Designing a minibinder for a Yersinia tail fiber assembly protein

The target is a putative tail fiber assembly protein from Yersinia, or possibly one domain of it.

Target sequence: MTTYIYSAKNNAFFPVDYLDDYSHWDLSDAVEVSDGVAMEFMGGAPIGKVRAAGVDGHPCWTDKPPALPLSDDELASLARQYRDAFIVATDNMMVSDYSIDDIPLTSTQRTELTVTRAAYRSWPTLAGWPLIELPVIGESDKSRWLLIEAVNNGYVVPEWPPEFR

Starting binder, 68 residues: GRFRLPKEFMSRAALEEFRRFLEKHREEFGDDYEELAQLAEDAFEDEDVEEGPDQNVPLMAYVLPQLR

Predicted starting complex, target first:
């Protein structure tokens, strides 16, 4: 039979007979627990529960937290990756002699390309960013040629923004 | 084998502490030492055991009840 202490700070159980082996842990908050408590809370959690430290410093079952949305920093990082994906996929189109089926881009097409890339580069400065839609691909009206050519160059249209926050 | 480790708490740090504990207390485990040492080595080599548990816990706390 093994006696245990529970440390709320560590949310973990330590065998009393071997405490010298755990001197590198901070166990200043630890409490003795009965064998029944140790076996219950070291064992598998009930459905929908996780072990946590109770306010009294003893183990308890608490509701498993819902899956959390991405943090603001994680959302910003992912949004920048989606912006960069469009820029990378259209970089080769910026050379002056770029052609589609041996036909150079028209002046209108070059303006749409330049304006769209500028919109993507400035997208992080817009109100509500990062949880706003990516800029439309095309000048004021969406143009299918630019989207089609970006996809031909490896662009994958992302689903953004996510529905959960 | 007779012994199991809690997968939800296995990290490399926890396995290293467990192995050190086994070696330090080798005589106390007798014939069980070899099985427990092999269990730790198999866990280190298992691709499903990755750096990822949220916290390091004393794995020996889970093994001691299994000894008898």
């Amino acid at each position: 039979m093994t006696t245990y202490i529970y440390s709320a700070k560590n949310n973990a159980f330590f065998p009393v007979d071997y405490l010298d082996d755990y001197s590198h842990w901070d166990l200043s908050d630890a409490v003795e627990v009965s064998d029944g408590v140790a076996m219950e809370f070291m064992g598998g959690a009930p459905i929908g529960k996780v072990r946590a430290a109770g306010v009294d410093g003893h183990p308890c079952w608490t509701d498993k937290p819902p899956a959390l949305p991405l943090s603001d920093d994680e959302l910003a990082s992912l949004a920048r990756q989606y912006r960069d994906a469009f820029i990378v996929a259209t970089d080769n189109m910026m050379v002056s002699d770029y052609s589609i089926d041996d036909i150079p881009l028209t002046s209108t097409q070059r303006t749409e390309l330049t304006v769209t890339r500028a919109a993507y580069r400035s997208w992080p400065t817009l109100a509500g960013w990062p949880l706003i839609e990516l800029p439309v691909i095309g000048e004021s009206d969406k143009s299918r040629w630019l989207l089609i050519e970006a996809v031909n160059n490896g662009y994958v249209v992302p689903e953004w923004p996510p529905e959960f926050r | 084998g007779r012994f199991r480790l809690p997968k939800e708490f296995m990290s490399r740090a926890a396995l290293e502490e467990f192995r050190r504990f086994l070696e330090k207390h080798r005589e106390e485990f007798g014939d069980d030492y070899e099985e427990l040492a092999q269990l730790a080595e198999d866990a280190f080599e298992d691709e499903d055991v990755e750096e990822g548990p949220d916290q390091n816990v004393p794995l020996m706390a889970y093994v001691l009840p299994q000894l008898r």

The site on the target includes strand residues Tyr4, Ala12, Phe13, Phe14, Pro15 and Arg51, helix residues Asp21, Tyr22, Met39 and Met42, and loop residues Tyr18, His24 and Trp25. All structures and binding outcomes here are computed, not measured. Each variant makes one swap in the parent, the best binder up to that point.

With aspartate in place of the binder's Glu28, would you predict stronger or weaker binding?

Result: Weaker. Both side chains, in the binder's first helix, hydrogen-bond to target Tyr18, but binder Glu17 loses its contacts with target Tyr22, His24 and Trp25. The shorter aspartate may keep its bond only by shifting the helix.

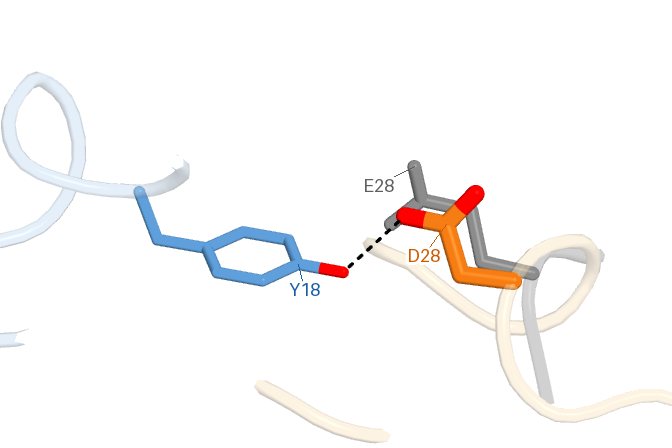
Aspartate in place of Glu28 near target Tyr18, with the old side chain gray, the new one orange and target residues blue. Only one of the repeated predictions is pictured each time, with dashes for its possible hydrogen bonds; some don't hold up in repeat predictions, and the text doesn't count them.

Is the variant with arginine in place of Glu28 predicted to be a poorer binder than the parent?

Result: Yes, poorer. The bond to target Tyr18 again survives. Binder Pro65 gains contact with target Tyr4, while binder Gln55 loses its hydrogen bond to the backbone of target Asn10. Reaching Tyr18 is apparently not enough, and Glu28 stays.

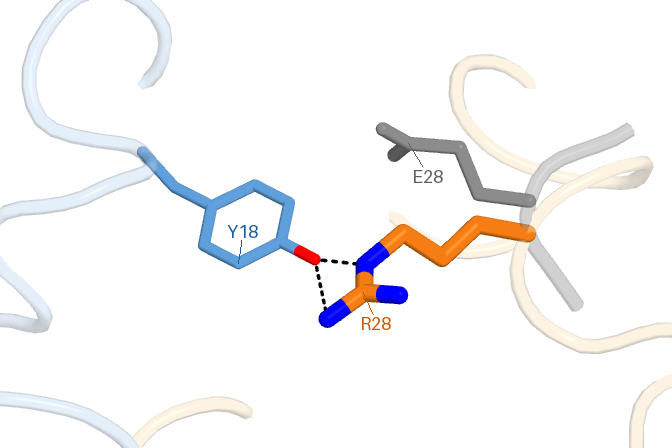
Arginine in place of Glu28, with target Tyr18.

Does glutamate in place of the binder's Phe9 improve predicted recognition of the target?

Result: Yes, recognition improves. The phenylalanine, in a loop, only grazes target Arg51, whereas glutamate forms a salt bridge with it. Pairing opposite charges probably accounts for the gain. This variant becomes the parent.

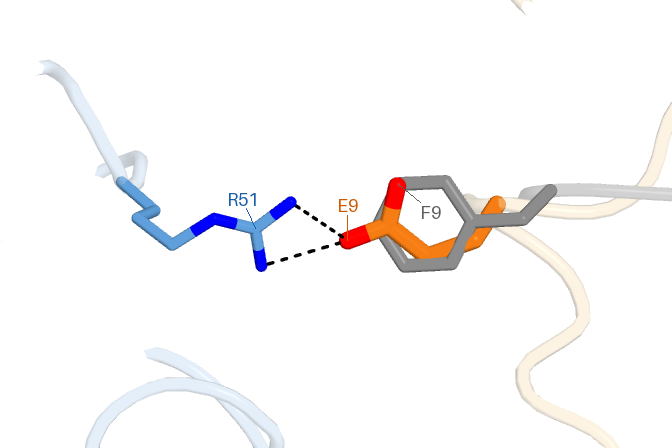
Glutamate in place of Phe9, with target Arg51.

True or false: with glutamate in place of the binder's Asp48, modelled binding is about equal to the parent's.

Result: True, about equal. Neither residue, in the third helix, makes lasting contact with the target, and the swap preserves the charge. Asp48 stays.

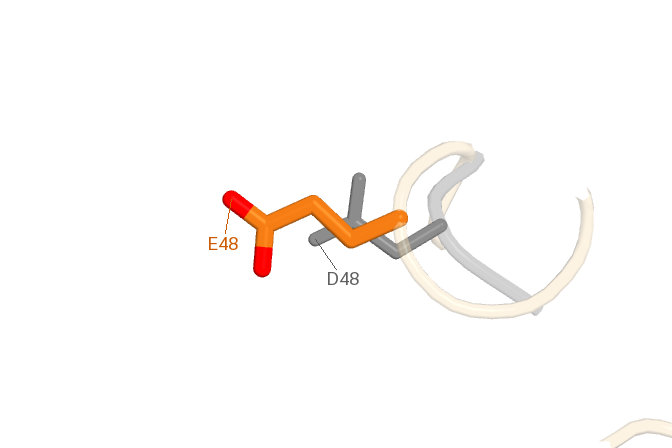
Glutamate in place of Asp48, with no target residue near enough to draw.

Is glutamine in place of the binder's Pro58 expected to increase affinity?

Result: No; a large decrease is expected. The loop proline rests against target Phe14, Tyr22 and Trp25, while the variant cannot be placed on the target with confidence. A flexible, polar side chain probably suits this aromatic patch poorly.

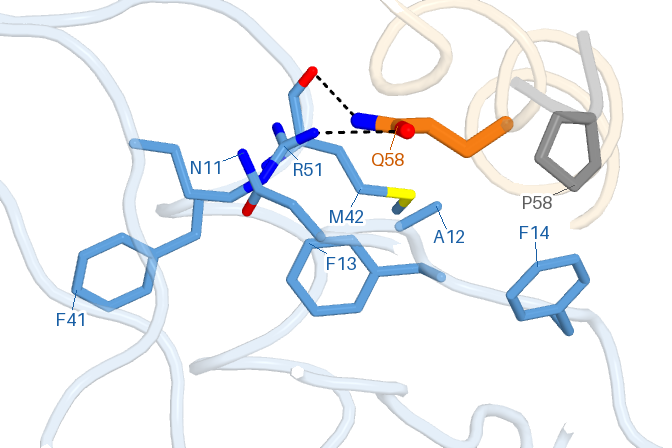
Glutamine in place of Pro58, with target residues including Ala12, Phe13 and Phe14.

Could you check whether methionine in place of the binder's Tyr62 gives the target a stronger predicted partner?

Result: No, a weaker one. Both residues lie against target Met42 from the fourth helix, so the contacts do not explain the loss. A broad, rigid ring may cover that methionine better than a flexible chain does.

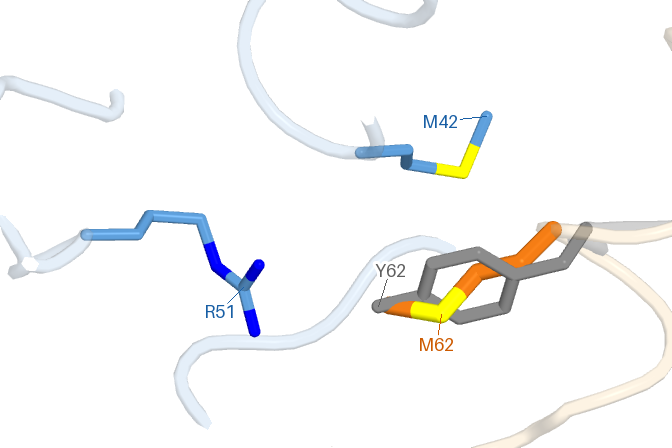
Methionine in place of Tyr62, with target Met42 and Arg51.

With valine in place of Pro58, would you predict stronger or weaker binding?

Result: Weaker. Valine touches the same three target aromatics, and binder Ala61 gains contact with target Phe13. However, binder Val57 leaves target Ala12, and binder Lys24 stops packing against target Asp21. Valine supplies a compact nonpolar surface, but proline's ring also restricts the backbone, which may keep the loop in shape.

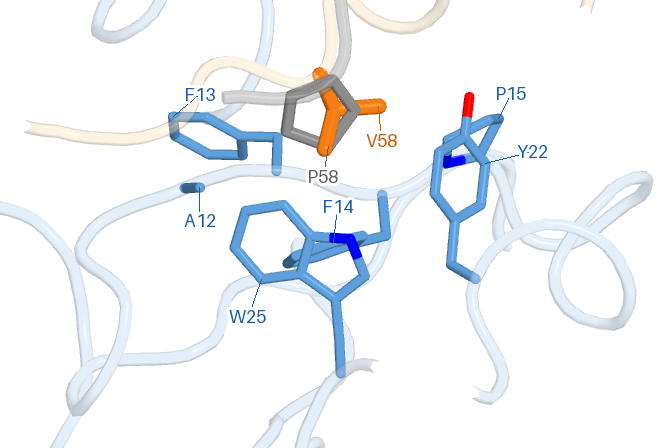
Valine in place of Pro58, with target residues including Phe14, Tyr22 and Trp25.

Is the variant with proline in place of the binder's Glu17 predicted to be a poorer binder than the parent?

Result: Yes, far poorer. From the first helix, glutamate lies against target Tyr22 and hydrogen-bonds to target His24 and Trp25. The variant has no reliable modelled position. Proline cannot make those side-chain bonds and may also disturb the helix.

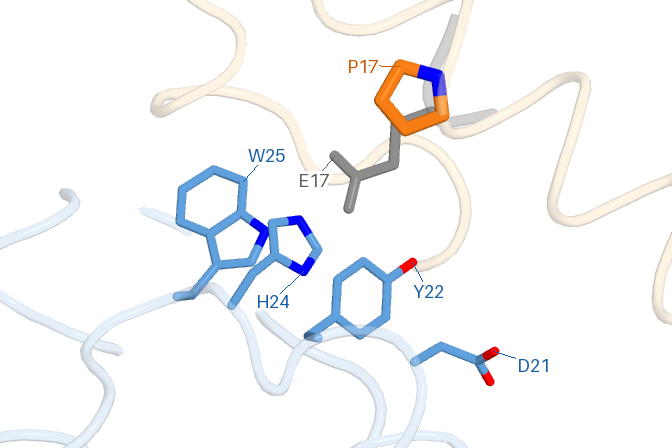
Proline in place of Glu17, overlaid on the parent's pose, with target Asp21, Tyr22, His24 and Trp25.

Does aspartate in place of the binder's Leu64 improve predicted recognition?

Result: No, recognition worsens sharply. In this parent, the fourth-helix leucine covers target Pro15 and Tyr18. With aspartate, the binder's placement becomes uncertain, plausibly because a charged group must give up water to sit on that largely nonpolar surface.

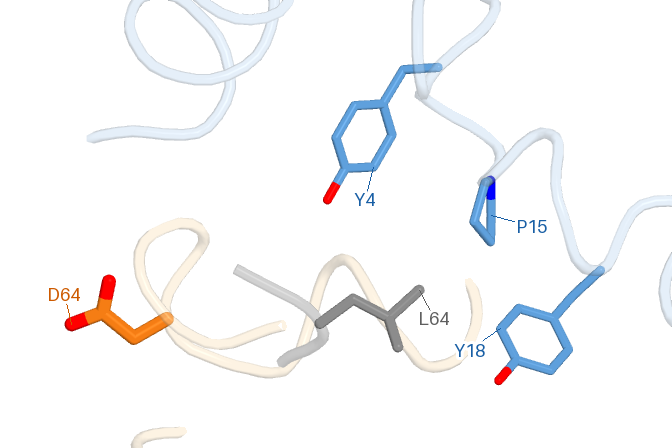
Aspartate in place of Leu64, overlaid on the parent's pose, with target Tyr4, Pro15 and Tyr18.

True or false: with glutamate in place of the binder's Ala61, modelled binding is about equal to the parent's.

Result: False; it is far worse. The alanine, also in the fourth helix, nestles against target Tyr4 and makes a backbone hydrogen bond to it. No trustworthy complex emerges with glutamate. Such a close approach probably leaves little room for a long, charged side chain.

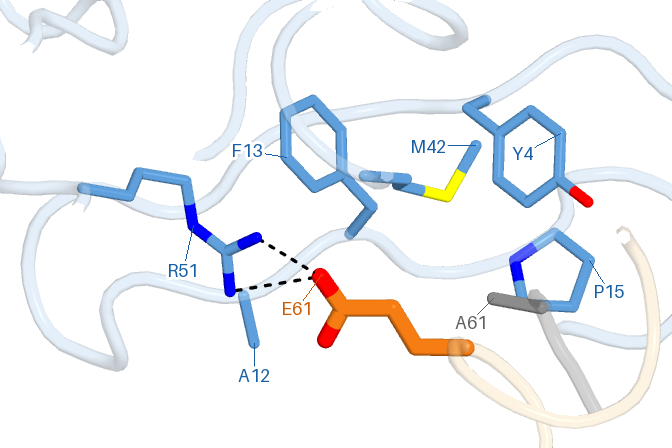
Glutamate in place of Ala61, with target residues including Tyr4, Phe13 and Pro15.

Is valine in place of Glu17 expected to increase affinity?

Result: No; a large decrease is expected. The variant has no dependable pose. Valine keeps the backbone NH that proline lacks, yet it too cannot hydrogen-bond to target His24 and Trp25, which points to the missing carboxylate as a shared cause.

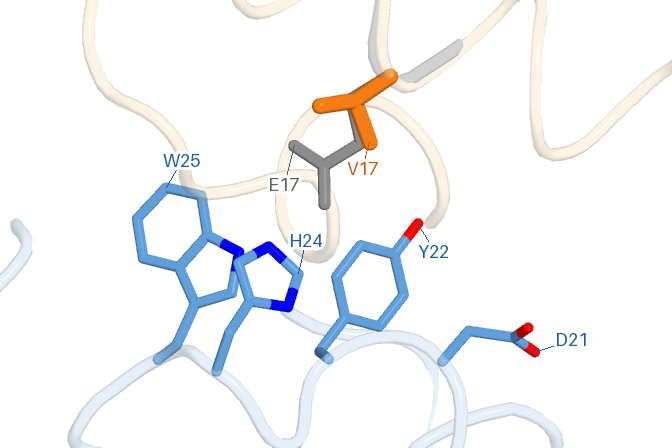
Valine in place of Glu17, overlaid on the parent's pose, with target Asp21, Tyr22, His24 and Trp25.

Could you check whether phenylalanine in place of Pro58 gives the target a stronger predicted partner?

Result: No, a much weaker one. Although the target offers aromatic neighbors in Phe14, Tyr22 and Trp25, the variant's binding arrangement is unresolved. Size seems to matter here, since compact valine costs less than either phenylalanine or glutamine.

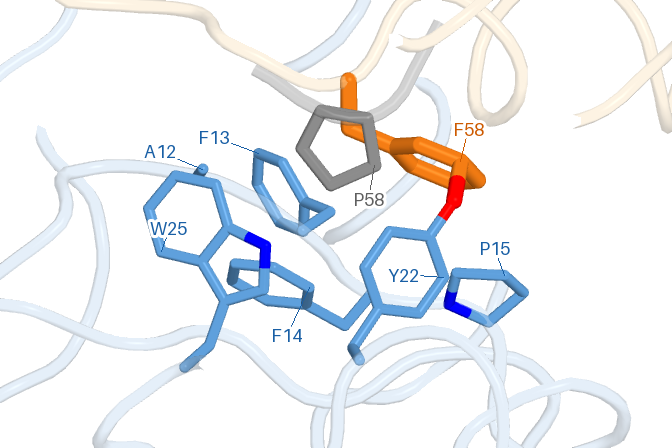
Phenylalanine in place of Pro58, with target residues including Phe14, Tyr22 and Trp25.

With valine in place of the binder's Ala40, would you predict stronger or weaker binding?

Result: Stronger. Neither residue, in the second helix, keeps contact with the target, but the interface rearranges. Binder Met60 takes over target Pro15 and Tyr18 from binder Leu64, binder Ala61 gains target Phe13, and binder Lys24 stops packing against target Asp21. The larger valine may act indirectly, by adjusting how the binder's helices sit together. This variant, carrying Glu9 and Val40, becomes the parent.

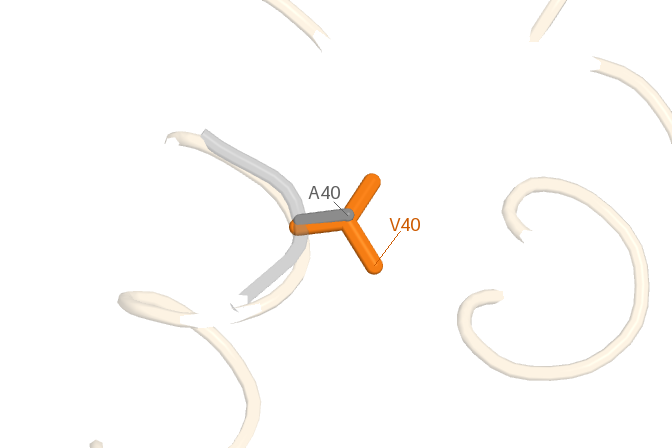
Valine in place of Ala40, with the old binder overlaid on the new pose and no target residue near enough to draw.

Is the variant with arginine in place of Glu17 predicted to be a poorer binder than the parent?

Result: Yes, far poorer. Once more the binder cannot be positioned with confidence. Arginine is long and polar, but it donates hydrogen bonds where glutamate accepts them. Together with proline and valine, this suggests that target His24 and Trp25 need an acceptor.

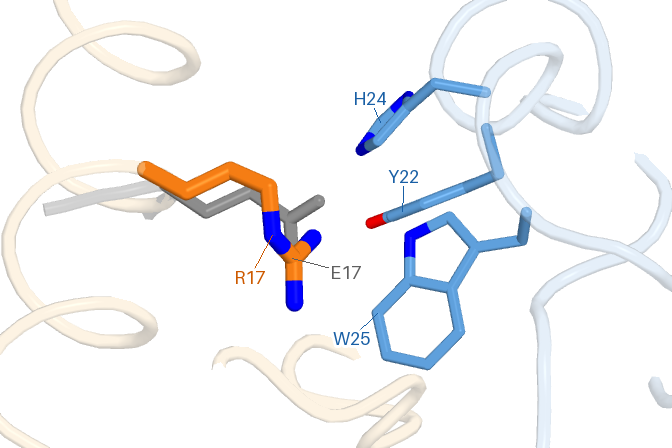
Arginine in place of Glu17, overlaid on the parent's pose, with target Tyr22, His24 and Trp25.

Does aspartate in place of the binder's Phe21 improve predicted recognition?

Result: No, recognition worsens. From the first helix, phenylalanine spans target Tyr18, Asp21 and Tyr22. The new aspartate touches only the target's Asp21, bringing two negative charges together. Elsewhere, binder Leu64 regains target Pro15 and Tyr18, while binder Met60 loses target Pro15 and binder Ala61 loses target Phe13. Repulsion and lost aromatic packing probably both contribute.

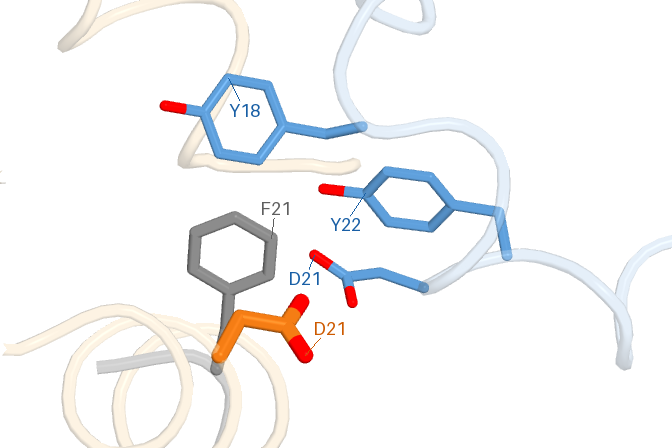
Aspartate in place of binder Phe21, with target Tyr18, Asp21 and Tyr22.

True or false: with lysine in place of the binder's Pro65, modelled binding is about equal to the parent's.

Result: False; it is far worse. The fourth-helix proline touches target Met39. Lysine keeps that contact, adds target Met42 and makes a backbone hydrogen bond to target Tyr4. Binder Leu64 also returns to target Pro15 and Tyr18, but binder Glu17 loses target Tyr22 and binder Ala61 loses target Phe13. These contacts do not explain so large a drop, though a charge beside two methionines may be costly.

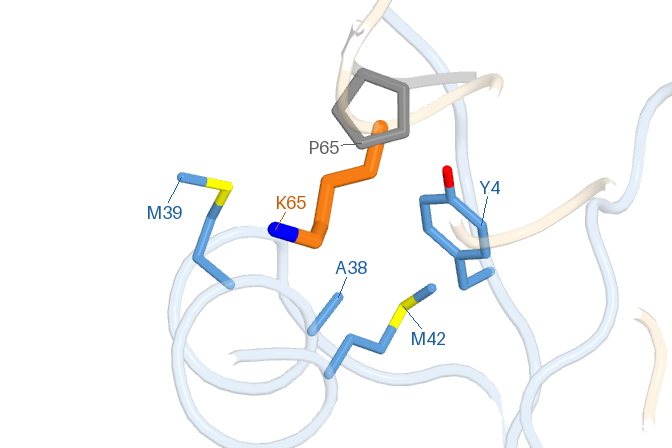
Lysine in place of Pro65, with target Tyr4, Ala38, Met39 and Met42.

Is lysine in place of the binder's Asn56 expected to increase affinity?

Result: No; a large decrease is expected. The loop asparagine leans on target Trp25, and with lysine no convincing pose is found. Lysine can pair well with aromatic rings, but here its length or charge may upset the loop that also carries binder Val57 and Pro58.

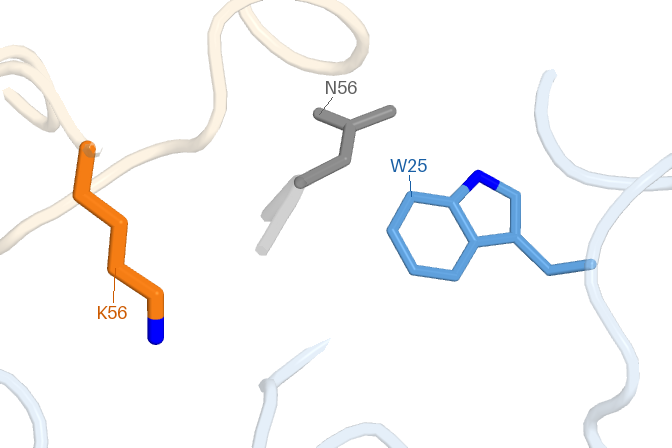
Lysine in place of Asn56, overlaid on the parent's pose, with target Trp25.

Could you check whether lysine in place of Ala61 gives the target a stronger predicted partner?

Result: No, a much weaker one. Alanine now touches both Tyr4 and Phe13 of the target, and lysine leaves the complex poorly defined. Since either charge fares badly, the likely problem is bulk, burial of a charge, or both.

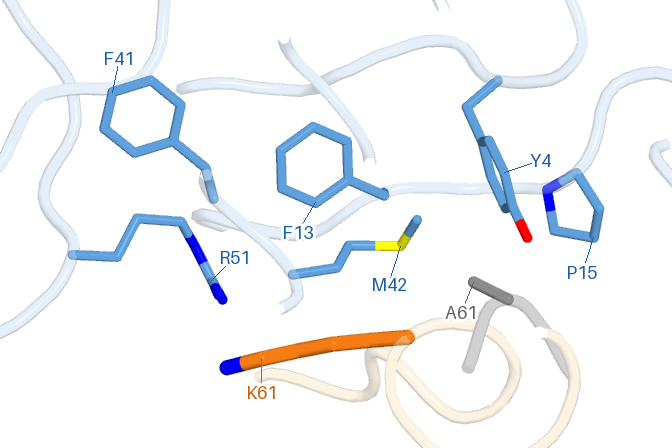
Lysine in place of Ala61, with target residues including Tyr4, Phe13 and Pro15.

With lysine in place of the binder's Glu9, would you predict stronger or weaker binding?

Result: Weaker. The salt bridge to target Arg51 gives way to two positive charges close together. This supports the inference that glutamate helps through its negative charge.

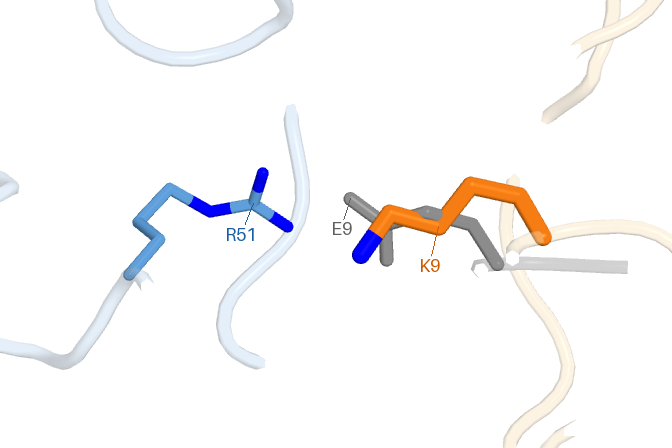
Lysine in place of Glu9, with target Arg51.

The best design overall has glutamate in place of Phe9 and valine in place of Ala40. Its interface is modelled with confidence, and it is predicted to bind far better than the starting binder.

Final sequence: GRFRLPKEEMSRAALEEFRRFLEKHREEFGDDYEELAQLVEDAFEDEDVEEGPDQNVPLMAYVLPQLR

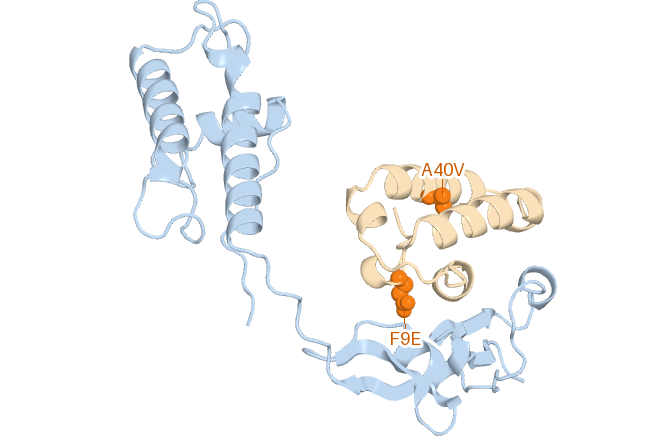
The whole final complex, with the target pale blue, the binder pale orange and the side chains that differ from the start as orange spheres.

What does this target want from a binder? The predictions favor glutamate at binder position 9, opposite target Arg51, and at 17, opposite target His24 and Trp25. They favor phenylalanine at 21, across target Tyr18 and Tyr22, while binder Lys24 and His25, never varied, make polar contacts with target Asp21. Glutamate is also preferred at 28, although its bond to target Tyr18 is not among the final contacts.

In the binder's loop and fourth helix, the predictions favor Asn56 on target Trp25, compact Pro58 on target Phe14 and Tyr22, small Ala61 on target Tyr4 and Phe13, aromatic Tyr62 on target Met42, and Pro65 on target Met39. Binder Met60 ends up covering target Pro15 and Tyr18, with nonpolar Leu64 on target Tyr4. Away from the interface, valine is favored over alanine at 40.

The predictions argue against placing like charges beside target Arg51 or Asp21, removing the hydrogen-bond acceptor at binder position 17, adding bulk at 58, or introducing charged side chains at 56, 61, 64 or 65.